Scientist: An aspartate near the tail of our target, a sugar diacid regulator from Pseudomonadota, meets both a tyrosine and a lysine of the starting nanobody.

The target is MRINESSRLRVRIALGNYFIGPGSLVRSYRTARTTMAVGKQRMPGSWAYYYQDLMLPVLLGSLRSGWQADELARPLERLKAMDGNGLLLRTLNAWFLNNVQPTATAKALYIHRNTLEYRLNRISELTGLNLANFDARLLLYVGLQLDED

The nanobody is EVQLVESGGGLVRAGGSLRLSCAASLRTTFPLGVNMGWFRQDPGKEREFVAAIRWVSGRTSYPDSVKGRFTISKDNARNAVYLQMNNLKPEDTAVYYCAVGMYKMSDPELYIYWGQGTQVTVSS

The two are predicted to dock like this:
Amino acid sequence: MRINESSRLRVRIALGNYFIGPGSLVRSYRTARTTMAVGKQRMPGSWAYYYQDLMLPVLLGSLRSGWQADELARPLERLKAMDGNGLLLRTLNAWFLNNVQPTATAKALYIHRNTLEYRLNRISELTGLNLANFDARLLLYVGLQLDED
Amino acid sequence: EVQLVESGGGLVRAGGSLRLSCAASLRTTFPLGVNMGWFRQDPGKEREFVAAIRWVSGRTSYPDSVKGRFTISKDNARNAVYLQMNNLKPEDTAVYYCAVGMYKMSDPELYIYWGQGTQVTVSS
């Protein structure tokens, strides 16, 4: 669609999500506003932003403060307390940065796959989150994203 | 995998300016928690944090030694960051490295991918 380029007006749209229950209209509007803000930041050349395409950054932004952020931080606190040289934390970062792909992660760290597997098992033990489970990976990833200097 | 290419280094007189560039090898969208940063190093010394930007939020971080003189910025479309260095001093002479990591912005141990470095030399 070419209307934006020919009319001297910049028109952008964002589509929120549908919610059911009390406050659903307010939540739908907030989701659309947040989707617009995130979409403009990440893809400034686009004229349409869809919540389904930007869902992860939109939802994570809402969790940056409060008791939810504190609870998400606890597994990382346990890991950091026992990771004296930071080796496991570096491994966890490389793993997520490489989309949880073992071969790419081991290559990025200059270690063998067996060493990576051992370290990921240690991370599971120390965090109490079974990293073979997707929900556990998600919780740990969100905790990392919310933890600030 | 991410490959980083730095450019913009060189020789400059004290008080001058340089702009470093770093392009990441791809992907139109970084994950939420990605940091791109600049570190510098003299031979035989540890890498020193210079600047970082949280990719999605745009939050920046600088040590006191460069705050007010250096500015990091990003180009989302190119997956690139820039370091504008103003009022350069001989103490800023170093090899400057671009890096990509996640989580804490100032900790070099959390940066996983590193560029080859570009030399910045500031003469009296």

Colleague: That is target D147, beside a largely helical, hydrophobic surface. Numbering is sequential along each chain. The complexes are models, so every structure and outcome is computed rather than measured.

Scientist: In the binder's CDR3, Y103 hydrogen-bonds to target K80 and D147 and touches L89 and L144, while I112 lies against target R90, A94 and L97. Should Y103E with I112T keep, gain or lose binding?

Colleague: It is predicted to lose heavily, and cannot be placed reliably. Both substitutions remove hydrophobic surface, and glutamate may repel D147, but their effects are inseparable here.

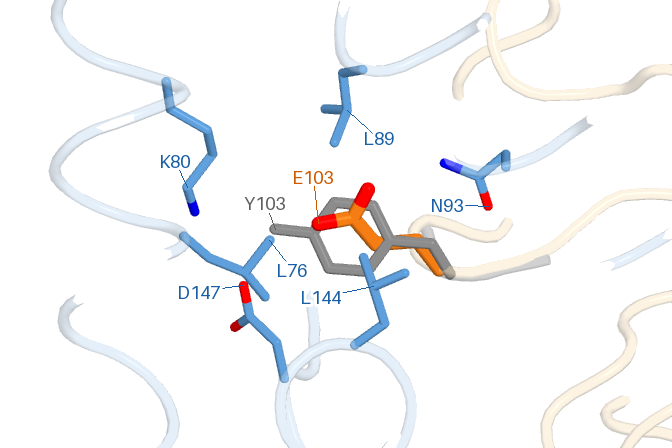
Y103E laid onto the earlier pose near target K80, L89 and D147, with the old side chain gray, the new orange and target residues blue. Dashes in these pictures mark polar contacts in a single prediction; only those that persist from model to model count as bonds in the text.

Scientist: CDR3's L110 touches target L89. Would L110W beat the current lead, still our starting design?

Colleague: Probably not; it is expected to fall short. Its pose is uncertain, and tryptophan may be too bulky here.

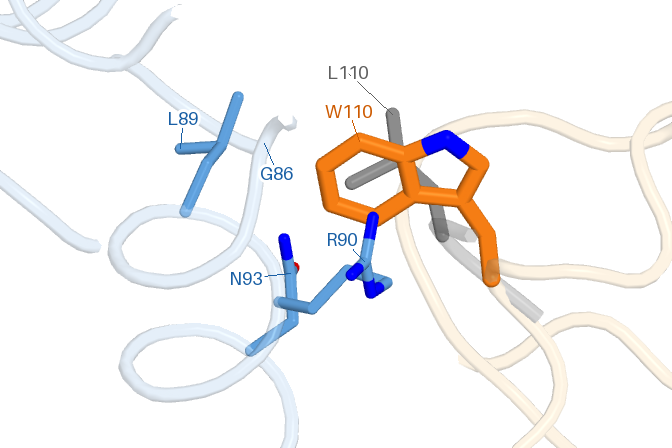
L110W near target G86, L89, R90 and N93.

Scientist: CDR1's L32 rests on target P57. Is L32I favourable or unfavourable?

Colleague: Neither; it looks neutral in the prediction. Isoleucine touches target L56 and its backbone hydrogen-bonds to Y141, apparently an even trade.

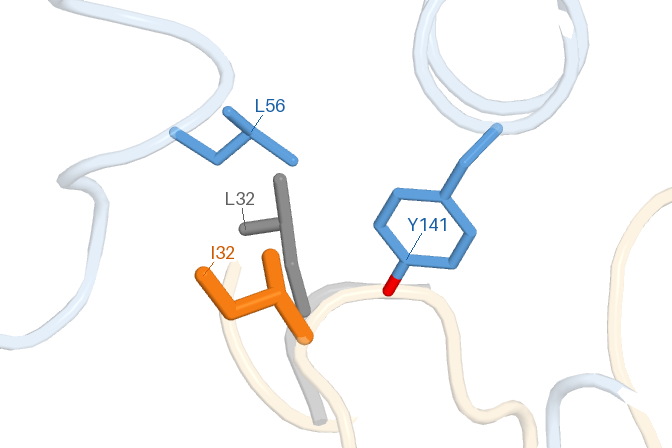
L32I near target L56 and Y141, with the old binder laid onto the new pose.

Scientist: CDR3's Y113 contacts target L97, N98 and A108, hydrogen-bonding to N98. What is expected of Y113D?

Colleague: A large predicted loss of binding, with no dependable pose. A short, charged aspartate probably cannot replace the ring's cover over that mostly hydrophobic patch.

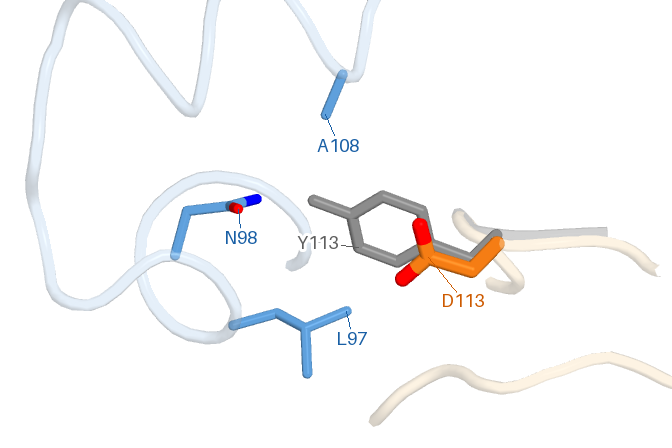
Y113D near target L97, N98 and A108.

Scientist: CDR2's G58 has no lasting target contact. If built, would G58L outdo the current lead?

Colleague: Probably not; they are predicted to be even. Leucine reaches target R42, and binder R27 hydrogen-bonds to target L97's backbone, without evident benefit.

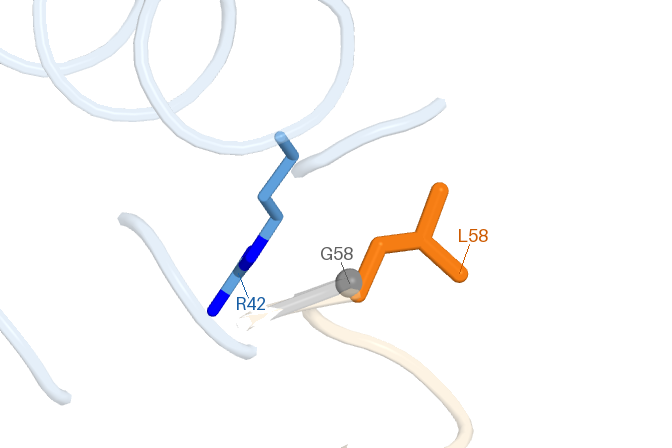
G58L near target R42, with the old binder laid onto the new pose.

Scientist: CDR1's G33 makes a backbone hydrogen bond to target Q145. Is G33L favourable together with Y103L, replacing the tyrosine at target K80 and D147?

Colleague: The prediction is unfavourable, and the placement doubtful. Leucine could crowd position 33, and it cannot make tyrosine's side-chain hydrogen bonds at 103. Either could be responsible.

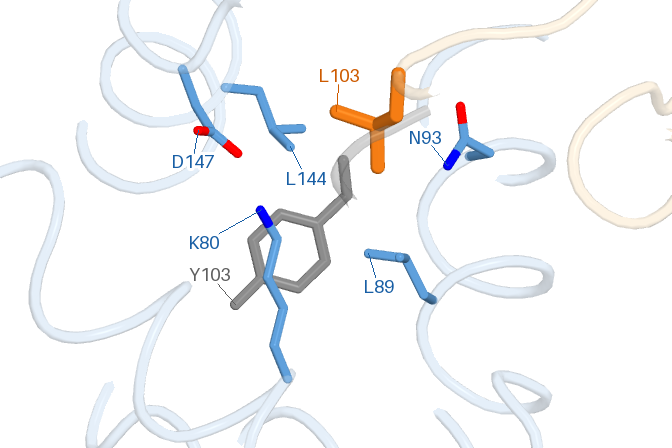
Y103L near target K80, L89, L144 and D147.

Scientist: Does Y103R alone, at that same site, keep, gain or lose binding?

Colleague: It is predicted to lose a great deal, with no trustworthy pose. Arginine could pair with target D147, but its charge probably suits neither K80 nor the surrounding leucines.

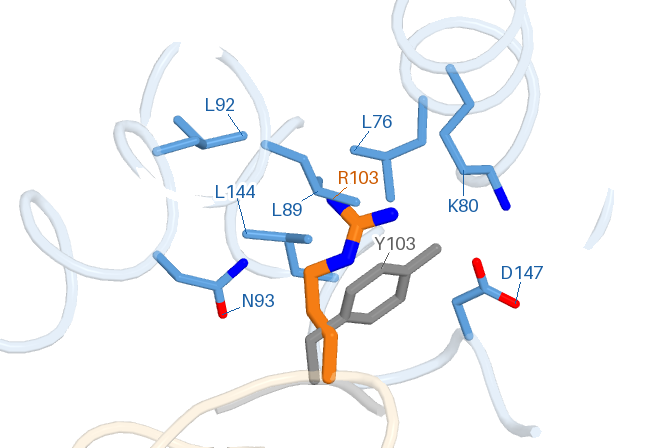
Y103R laid onto the earlier pose near target K80, L89, L144 and D147.

Scientist: CDR1's F30 has no stable target contact, and CDR2's R54 forms a salt bridge with target E148. Would the F30W, R54I mutant come out ahead?

Colleague: It is expected to fall behind. Neither new residue holds a contact. Binder R27 gains a bond to target L97's backbone, while binder M105 loses its backbone bond to D149. The missing salt bridge is a plausible cause, though not isolated.

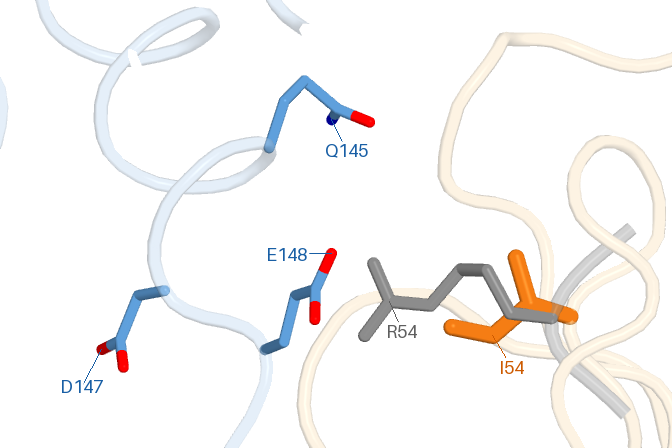
R54I near target Q145, D147 and E148.

Scientist: CDR3's E109 hydrogen-bonds through its backbone to target R90. How does E109L rate?

Colleague: Favourable in the prediction, and it becomes the current lead. The backbone bond survives, though binder M105's bond to target D149 goes. The contacts don't explain the gain; perhaps a nonpolar side chain is easier to bury here.

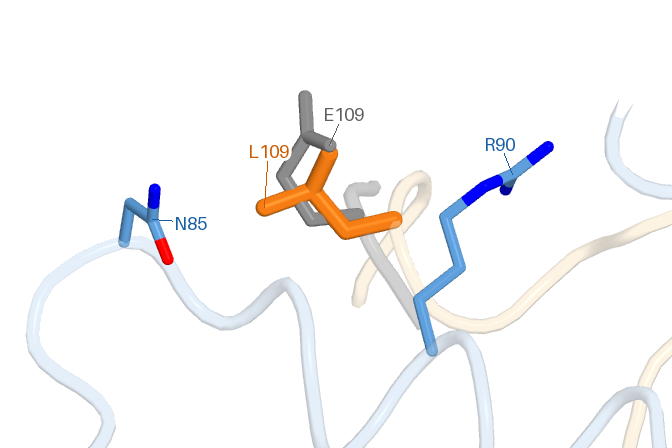
E109L near target N85 and R90.

Scientist: In this lead, CDR2's R54 only grazes target Q145 and E148, and S57 leans on target R42. Should R54K with S57G keep, gain or lose binding?

Colleague: It is predicted to gain, so both join the current lead. Lysine forms a salt bridge with E148, while glycine just brushes target R42, M43 and L54. The restored charge pair may help, but the substitutions share the credit.

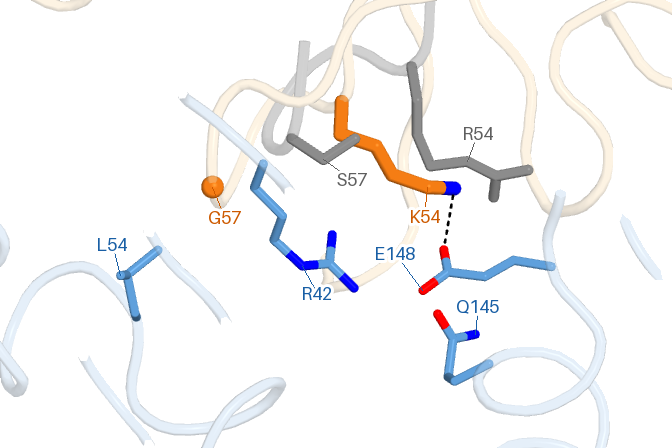
R54K and S57G near target R42, L54, Q145 and E148.

Scientist: CDR3's M102 touches target F96 and L97, with a backbone bond to N93, and Y103 still bonds to target K80 and D147. Would M102L with Y103F beat the current lead?

Colleague: Probably not; the prediction is a tie, so neither is kept. Leucine retains F96 and L97. Phenylalanine, lacking the hydroxyl, shifts toward target N93, F96, Y141 and Q145, and binder K104 nears the like-charged target K80. New packing may offset lost hydrogen bonds.

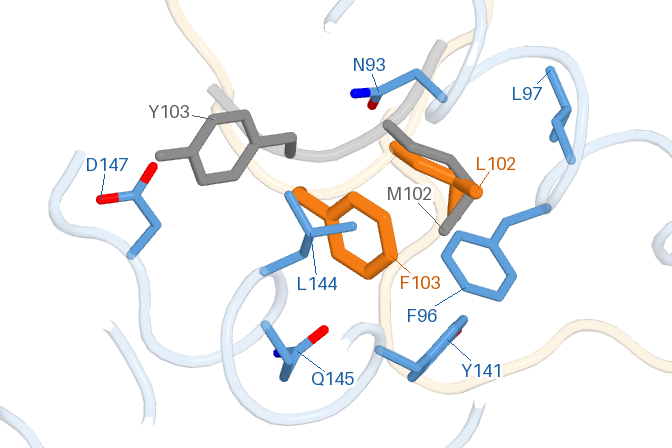
M102L and Y103F near target F96, L97, Y141 and D147.

Scientist: Binder L110 still rests against target L89. Is L110F favourable or unfavourable?

Colleague: It is predicted to be favourable, and joins the current lead. The ring covers target L89 and R90, perhaps filling space that tryptophan would overfill. Binder Y103 adds contact with target N93 but loses its K80 bond, and binder M102 loses its backbone bond to N93.

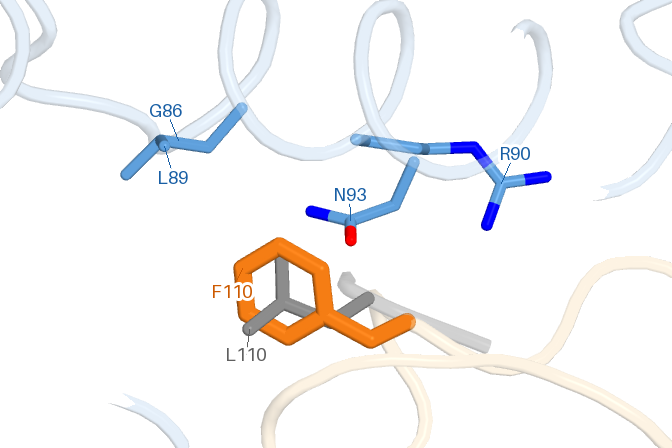
L110F near target G86, L89, R90 and N93.

Scientist: Binder Y103 now bonds to target D147 and contacts L89, N93, L144 and E148. What does Y103F alone do to binding?

Colleague: It is expected to weaken it sharply. The ring moves toward target F96, Y141 and Q145, binder F110 loses target R90, and binder K104 approaches target K80. The hydroxyl probably holds the loop in position. The earlier tie had L102 and L110, so its importance seems to depend on the neighbours.

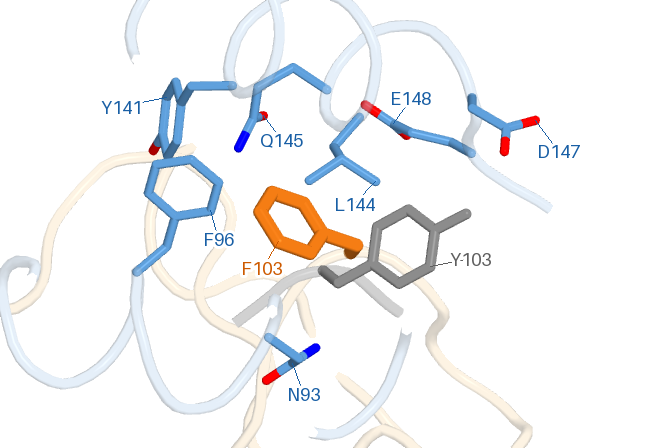
Y103F near target F96, Y141, L144 and D147.

Scientist: CDR2's R59 forms salt bridges with target E148 and D149 and lies against target R42. Would R59G surpass the current lead?

Colleague: Probably not; they are predicted to be level, so arginine stays. Glycine makes a backbone-to-backbone hydrogen bond with R42. That, and relief from the neighbouring positive charge, may compensate for the bridges.

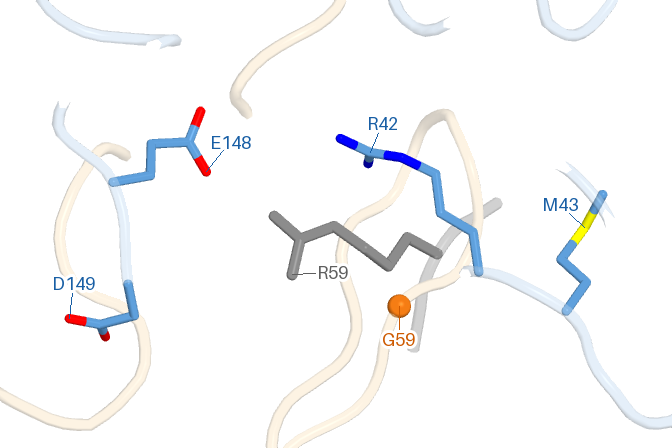
R59G near target R42, M43, E148 and D149.

Scientist: CDR3's K104 bonds to target D147's backbone and touches E148 and D149, while P108 skims target R90. Is K104H with P108E favourable?

Colleague: It looks neutral in the prediction and is not kept. Histidine still touches E148 and D149, without the bond, and glutamate hardly reaches R90. Both positions seem tolerant of this pair.

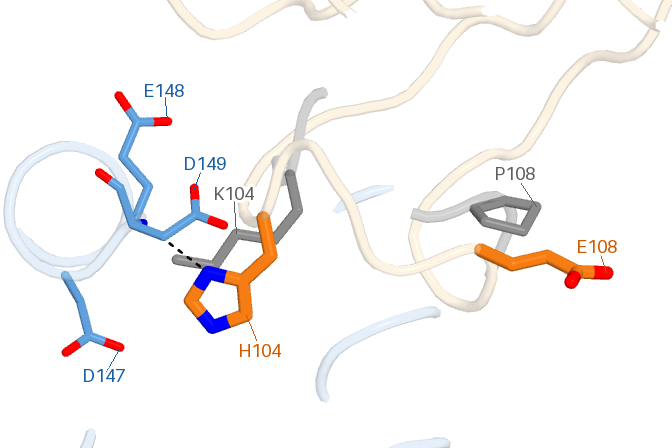
K104H and P108E near target D147, E148 and D149.

Scientist: Binder I112 contacts target R90, A94, L97 and A108, and Y103 bonds to target D147. Should Y103F with I112L keep, gain or lose binding?

Colleague: A large loss is predicted. Leucine gives up R90, phenylalanine again drifts toward target F96 and Y141, and binder K104 loses its bond to D147's backbone. Y103F alone fares similarly, so I112L offers no evident rescue.

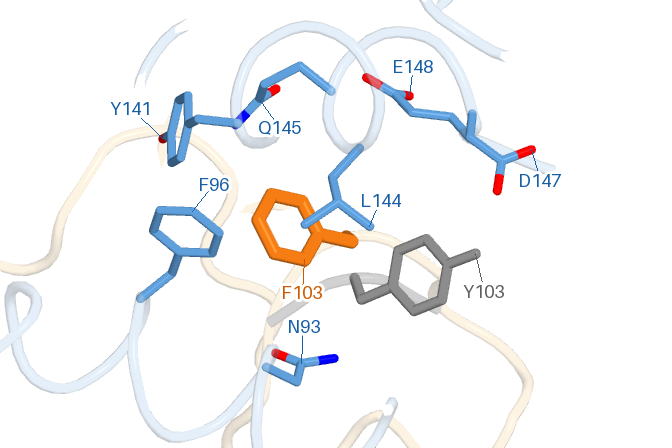
Y103F near target F96, Y141, L144 and D147.

Scientist: Which design is best overall?

Colleague: The mutant carrying R54K, S57G, E109L and L110F. It has a confidently modelled interface and is predicted to bind far better than the start.

Its sequence is EVQLVESGGGLVRAGGSLRLSCAASLRTTFPLGVNMGWFRQDPGKEREFVAAIKWVGGRTSYPDSVKGRFTISKDNARNAVYLQMNNLKPEDTAVYYCAVGMYKMSDPLFYIYWGQGTQVTVSS

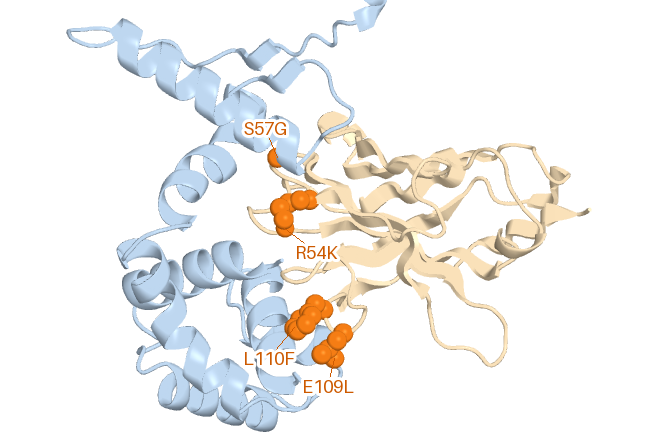
The final complex, target pale blue and binder pale orange, with side chains that differ from the start as orange spheres.

Scientist: What does this target want from a binder?

Colleague: The predictions favour a largely hydrophobic CDR3 with well-placed hydrogen bonds. They favour tyrosine at binder 103, reaching target D147, and at 113, covering target L97 and bonding to N98. Leucine at 109 and phenylalanine at 110 suit the surface around target L89 and R90, while M102 and I112 flank target L97. In CDR2, they favour lysine at 54, facing target E148, together with glycine at 57.

Binder positions 32, 58, 59, 104 and 108 tolerate the substitutions tried. The predictions argue against charge at 103, aspartate at 113, tryptophan at 110, and removing Y103's hydroxyl when M102 and F110 are present.